The binder covers a patch where a helix of the target runs into a loop rich in glycine and proline, with the start of the target's chain at one edge. The target is an ABM domain-containing protein from Ceratobasidium sp. AG-Ba, and the binder is an 86-residue minibinder.

Target: MDTNLENLKGKIILHGHITAKEGQAERLQGLAKDIHDYALAGNEPGCLAHKLCRNGNDFLVFEEFASVEAVKAHRESPPFQAFLSEIEGGALSTGPPQMAFYEEV

Starting binder: GFSKFERKTILRIFRRSLEYLREREAEEGSPDYRRAREYLEEQHARFAAGEEVRSLDVEPFAPGLDRDPVLYIRVMLLIQMLAANN

In silico complex, binder last:
Amino acid sequence: MDTNLENLKGKIILHGHITAKEGQAERLQGLAKDIHDYALAGNEPGCLAHKLCRNGNDFLVFEEFASVEAVKAHRESPPFQAFLSEIEGGALSTGPPQMAFYEEV
Amino acid sequence: GFSKFERKTILRIFRRSLEYLREREAEEGSPDYRRAREYLEEQHARFAAGEEVRSLDVEPFAPGLDRDPVLYIRVMLLIQMLAANN
């Protein structure tokens, strides 16, 4: 999923979906939880909300950022980079993350 | 444009995807994997040299994108990363 978030003003709302490969849900959850905990522990002041949800092998994240710069900082975090590296190897998930971005109205 | 960190990430994905393609090419001897590797090498070199690379054609990877789930994930992820600030 590709979105151009540079056109959005103010707070950025996003959601993401990813499906773990069979047997990989606990591993995916752990990696995603590291991202969640890092963002909310004060490391990302621009991360206003982060909800990580699971149904079986399916994961949903709902996130709120103060700005585009906050989204970029989130993507640069060490746990995000570790998660990305695992996804790129092809063993963790059935496909790439599906992401969509919105501005709050 | 891409931040220094974003560039590093994209270059890593390029490099690892090329390693994958080289392994598959050696194992299969397939002209499909050779074509994919040659195309991706060209795009990697352009990006590393600082040229504006914001998308990839999918056709050079066919039919591999339908047959090889690992290739599919790597290529689609790279496309997403290249388009992120477009």

Every structure and outcome here is computed, not measured. Each step changes the parent, the best design so far. The binder starts with its first and fourth helices against the target, and its Arg12 and Arg16 form salt bridges with target Glu88. Changed residues are always the binder's, and the residues they touch are the target's.

## Step 1

Q: Ile73 rests on target Ile87, Gly90 and Gly95, Met81 has no steady contact, and Ala84 grazes Thr3. Do I73Y, M81F and A84L help, hurt or do nothing?

A: They hurt predicted binding. No reliable pose emerges, so no one change can be blamed.

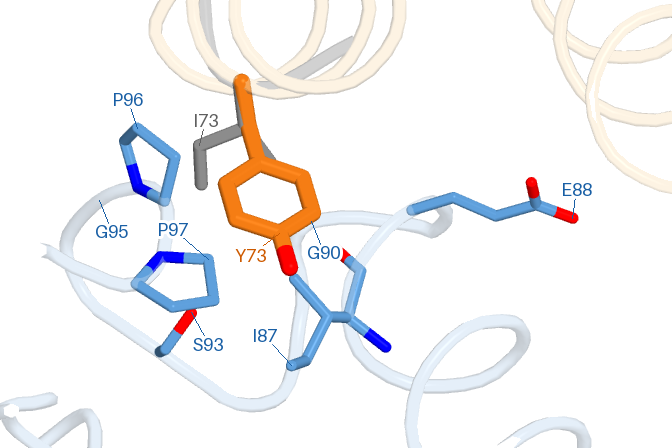
I73Y overlaid on the parent's pose near target Ile87, Gly90 and Gly95, with the old side chain gray, the new one orange and target residues blue. Here and below, any dashes link polar atoms that lie close in one sampled model; the text follows the consensus of the predictions, so the two can differ.

## Step 2

Q: Loop residue Leu56 has no lasting contact, and Ala84 brushes target Thr3. Is L56V with A84L harmful or helpful?

A: Harmful, the prediction suggests. The placement is again uncertain, leaving no contacts to explain it.

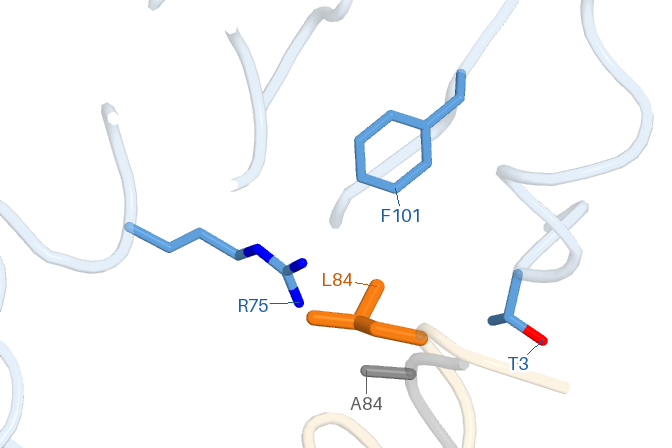
A84L near target Thr3, Arg75 and Phe101.

## Step 3

Q: Arg54 and Met81 lack steady contacts, and Ala84 skims target Thr3. Do R54D, M81F and A84L raise predicted binding?

A: They do, and all three enter the parent. Phe81 packs against target Leu84, plausibly a good hydrophobic match. Binder Leu84 only grazes the target and Asp54 stays clear, while binder Glu6 gains a salt bridge to Lys72. M81F and A84L also appear in step 1, so their company evidently matters.

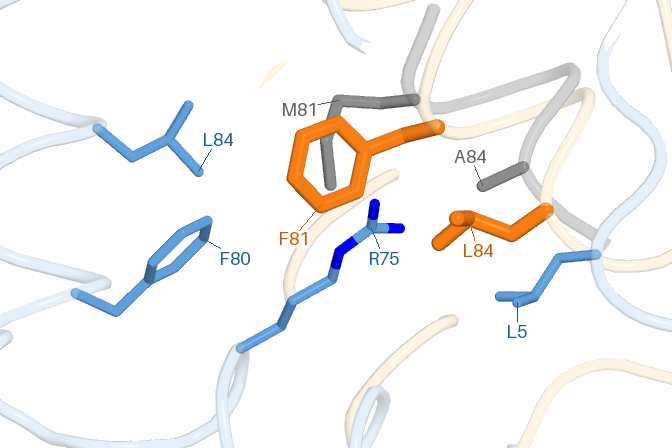
A84L and M81F with target Leu5, Arg75, Phe80 and Leu84.

## Step 4

Q: Binder Glu6 pairs with target Lys72, Arg67 has no steady partner, and Asn86 makes a backbone hydrogen bond to Asn4. Would E6L, R67K and N86D improve the binder?

A: Probably not; predicted binding looks unchanged, and the parent stays. Leu6 gives up the salt bridge and Asp86 nears the like-charged target Glu6. New contacts, including binder Phe81 on target Arg75, may compensate.

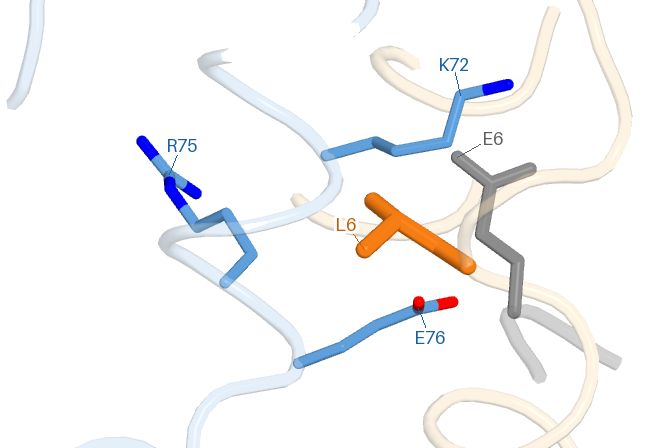
E6L beside target Lys72, Arg75 and Glu76.

## Step 5

Q: Binder Glu6 bridges to target Lys72, Val70 brushes Glu88 through Gly90, and Ile73 lies on Ile87 and Gly95. How would binding shift with E6V, V70A and I73F?

A: It would likely weaken sharply, and the modelled pose is unreliable. Losing the salt bridge seems an insufficient explanation, since step 4 tolerates that.

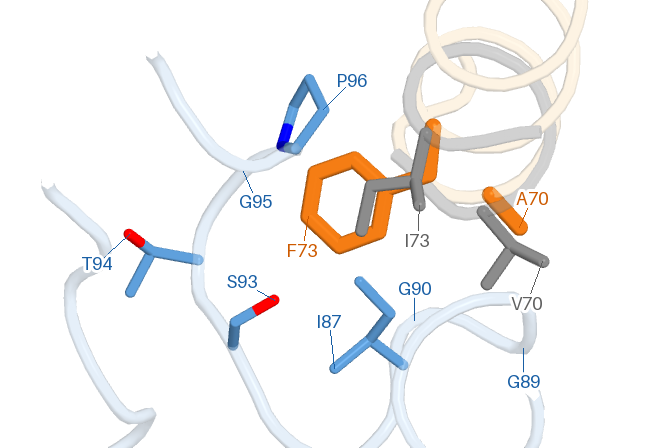
I73F and V70A near target Ile87, Gly89, Gly90 and Gly95.

## Step 6

Q: Phe5 packs on target Glu76 and Gln81, Arg12 engages Gln81 and Glu88, and Gln80 hydrogen-bonds to Pro97's backbone. Do F5Y, R12Q and Q80W help, hurt or do nothing?

A: They hurt badly in the prediction, with no dependable pose. Neutral glutamine cannot keep the salt bridge to Glu88, one possible cause.

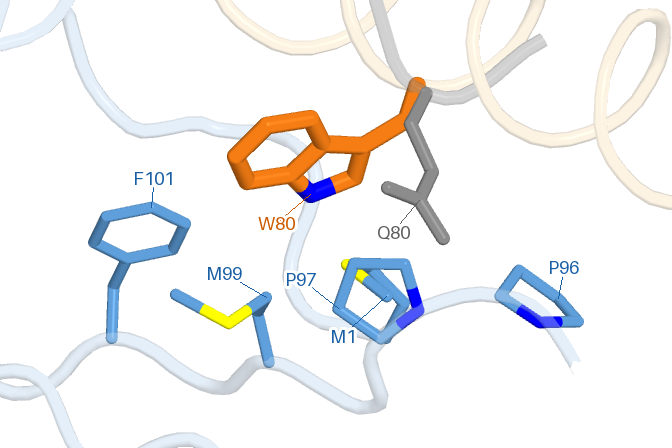
Q80W near target Pro96, Pro97 and Met99.

## Step 7

Q: Ile73 touches target Ile87 and Gly95, and Gln80 bonds to Pro97's backbone. Is I73Y with Q80F harmful or helpful?

A: Helpful, the model suggests, and both carry forward. The pose shifts. Tyr73 lies across target Gly90, Thr94 and Gly95 and hydrogen-bonds to Ser93 and Ile87's backbone. Phe80 covers target Leu84, Pro96 and Pro97, and binder Glu6 switches to Arg75. Flat rings plausibly suit exposed glycines and prolines, though I73Y fares differently alongside the changes of step 1.

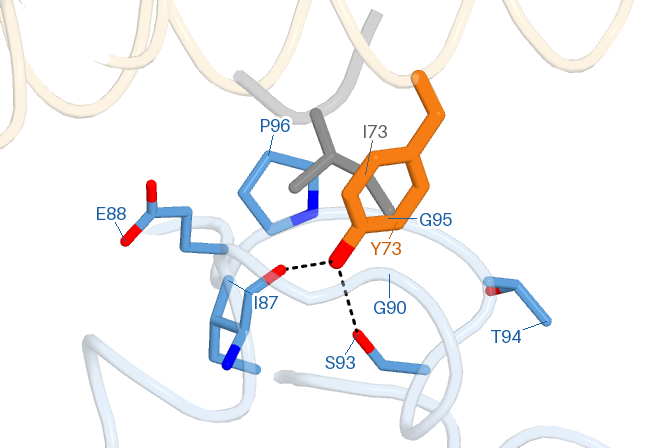
I73Y with target Ile87, Gly90, Ser93, Thr94 and Gly95.

## Step 8

Q: Phe5 contacts target Gln81 and Leu84, Phe81 also meets Leu84, and Asn86 grazes the target's N-terminal region, Lys72 and Arg75. Do F5Y, F81Y and N86Q raise predicted binding?

A: They don't; it drops steeply, and no trustworthy pose is found. Burying hydroxyls beside a leucine may be costly.

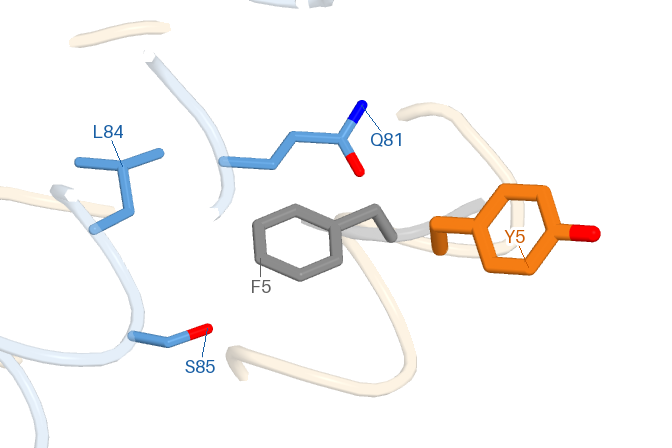
F5Y overlaid on the parent's pose near target Gln81, Leu84 and Ser85.

## Step 9

Q: Tyr73 bonds to target Ile87 and Ser93, Phe81 packs on Leu84, and Ala83 brushes Thr3. Would Y73F, F81V and A83S improve the binder?

A: Probably not; the prediction is far worse. Phe73 still covers the loop but lacks the hydroxyl for those hydrogen bonds. Val81 keeps touching target Leu84, while binder Glu6 loses Arg75 and approaches target Glu76. The lost polar contacts may explain the fall.

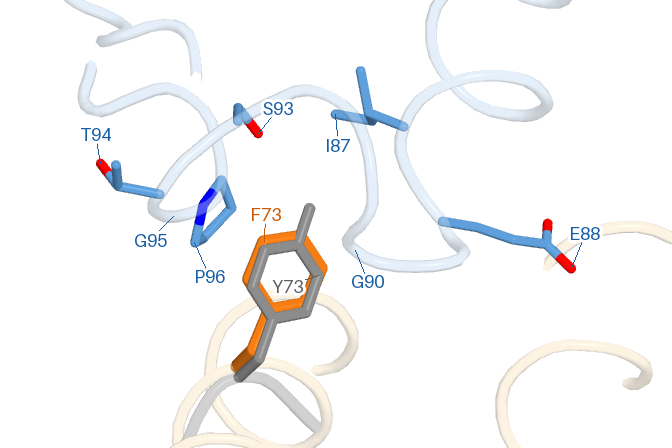
Y73F with target Ile87, Gly90, Ser93 and Gly95.

## Step 10

Q: Thr9 touches target Glu88, Met76 rests on Pro96, and Leu77 on Ile87 and Glu88. How would binding shift with T9L, M76E and L77A?

A: It would probably strengthen, and this becomes the parent. Leu9 spans target Leu84 and Glu88, binder Glu76 stays on Pro96, and Ala77 barely reaches it. Binder Phe81 gains Ile87 and Glu88, and the two chains' Leu84 residues meet. The smaller alanine may let its neighbors settle closer.

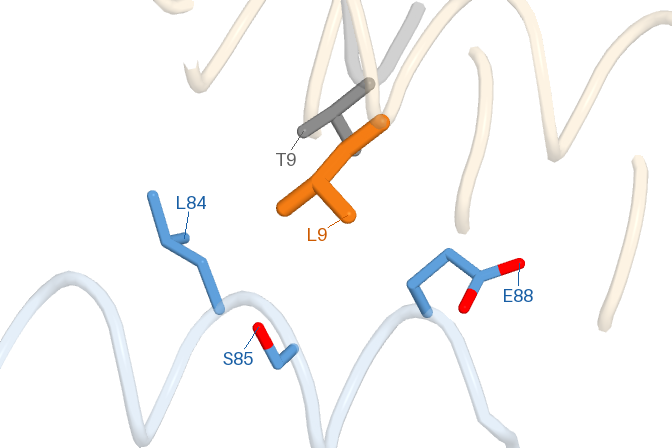
T9L with target Leu84, Ser85 and Glu88.

## Step 11

Q: Binder Glu76 packs on target Pro96, Ala77 grazes it, and Asn86 skims Thr3, Leu5 and Glu6. Do E76M, A77F and N86D help, hurt or do nothing?

A: They hurt predicted binding greatly. Phe77 adds contacts, but binder Phe81 loses target Ile87 and the two Leu84 residues part, suggesting crowding. Asp86 pairs with target Lys72 yet sits near the negative Glu6.

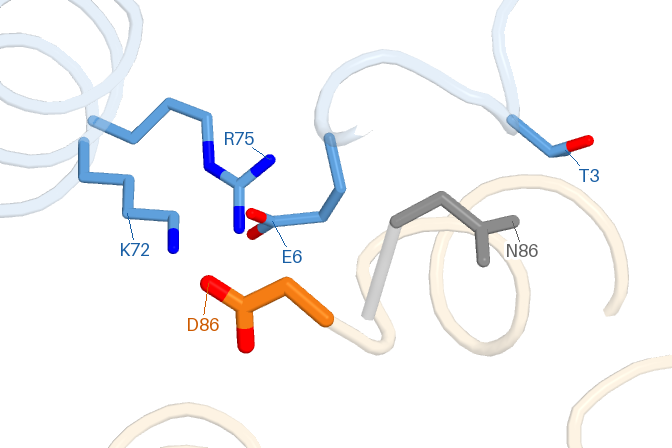
N86D with target Thr3, Glu6, Lys72 and Arg75.

## Step 12

Q: Arg12 packs and forms a salt bridge with target Glu88, and Ala83 brushes Met1 and Thr3. Is R12K with A83T harmful or helpful?

A: Harmful, according to the model. Lys12 keeps both interactions and Thr83 gives up only faint ones, so the contacts offer little explanation.

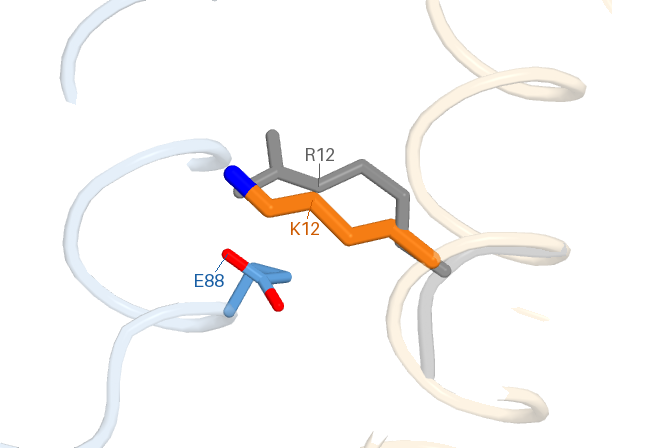
R12K beside target Glu88.

## Step 13

Q: Gly1 makes a backbone hydrogen bond to target Arg75, and Tyr73 covers the loop while bonding to Ile87. Do G1D and Y73Q raise predicted binding?

A: They don't; it falls a long way, and the pose is uncertain. Glutamine can hydrogen-bond but has no ring to lay on the glycines, which may matter.

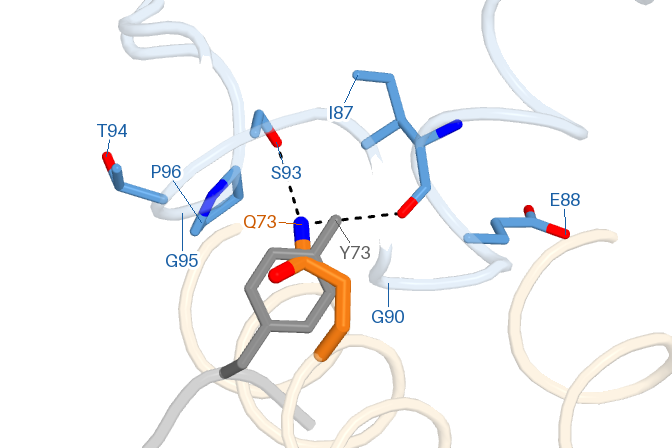
Y73Q near target Ile87, Gly90, Thr94 and Gly95.

## Step 14

Q: Binder Glu6 bridges to target Arg75, Ala77 skims Pro96, and Asn86 grazes Thr3, Leu5 and Glu6. Would E6Y, A77M and N86W improve the binder?

A: Probably not; it looks much worse in the model. Tyr6 finds no steady partner. Met77 and Trp86 add packing, but binder Phe81 again loses target Ile87, echoing the possible crowding in step 11.

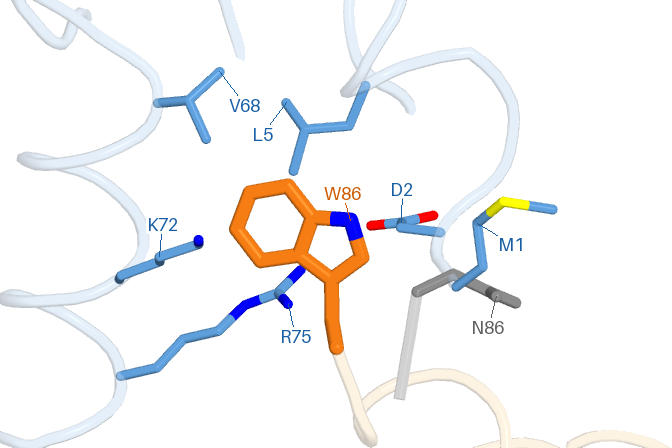
N86W near target Leu5, Val68 and Lys72, with the parent overlaid on the new pose.

## Step 15

Q: Gly1 bonds to target Arg75, while Ala83 and Asn86 brush the target's N-terminal region. How would binding shift with G1Q, A83S and N86Q?

A: It would probably not shift, so the parent stays. Gln1 loses its bond and Ser83 still only grazes, while Gln86 gains hydrogen bonds to target Thr3 and Lys72, perhaps an even trade.

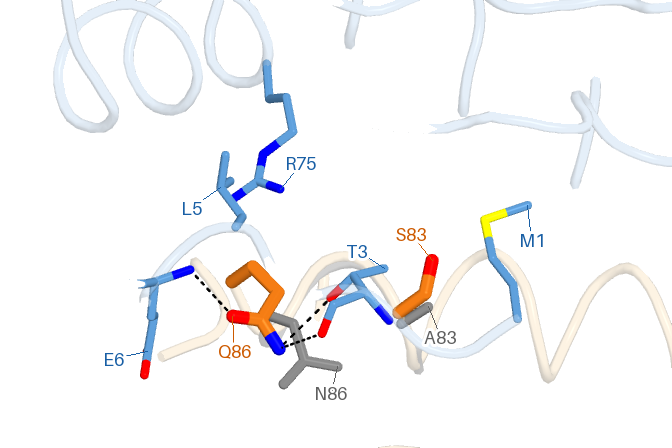
N86Q and A83S with target Met1, Thr3 and Leu5.

## Step 16

Q: Leu9 packs on target Leu84 and Glu88, Arg12 pairs with Glu88, and Tyr73 bonds to Ile87's backbone. Do L9I, R12G and Y73F help, hurt or do nothing?

A: They hurt severely in the prediction, leaving no convincing pose. Removing both a charge and a hydroxyl probably contributes, and glycine can destabilize a helix.

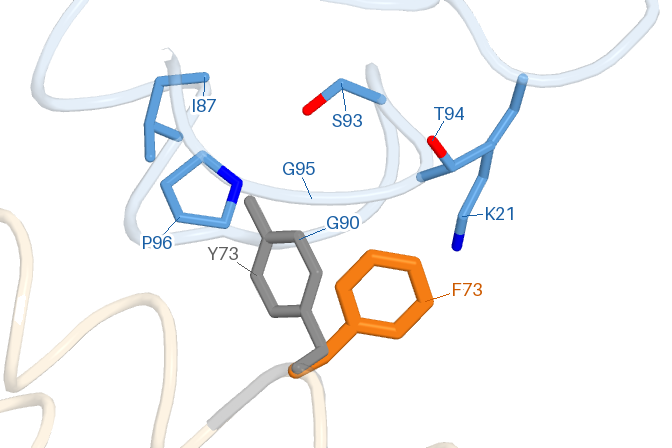
Y73F overlaid on the parent's pose near target Ile87, Gly90 and Gly95.

## What the target wants

The best design comes from step 10 and carries T9L, R54D, I73Y, M76E, L77A, Q80F, M81F and A84L. Its modelled interface is confident, and its predicted binding is far better than the start's.

Final binder: GFSKFERKLILRIFRRSLEYLREREAEEGSPDYRRAREYLEEQHARFAAGEEVDSLDVEPFAPGLDRDPVLYYRVEALIFFLALNN

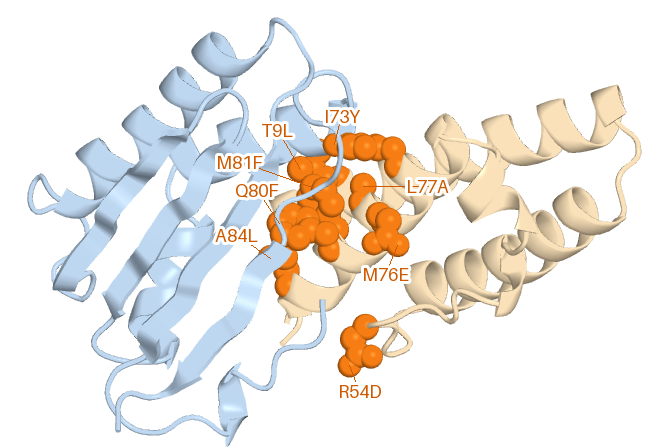
The final complex, with the target pale blue, the binder pale orange and side chains that differ from the start as orange spheres.

Changes always come in groups, so lessons about single positions are inferences. The predictions favor a hydrophobic cluster of binder Phe5, Leu9, Phe80, Phe81 and Leu84 around target Leu84, with Phe80 extending onto Pro96 and Pro97. They favor tyrosine at binder position 73, offering the loop a ring and Ile87's backbone a hydroxyl. Binder Arg12 and Arg16 supply positive charge for target Glu88, and binder Glu6 supplies negative charge for Arg75.

Once that arrangement is in place, the predictions argue against bulk at binder position 77, hydroxyls on Phe5 and Phe81, and replacing Arg12 or Tyr73. The binder's ends seem more forgiving, but extra contacts there bring no predicted gain in these steps.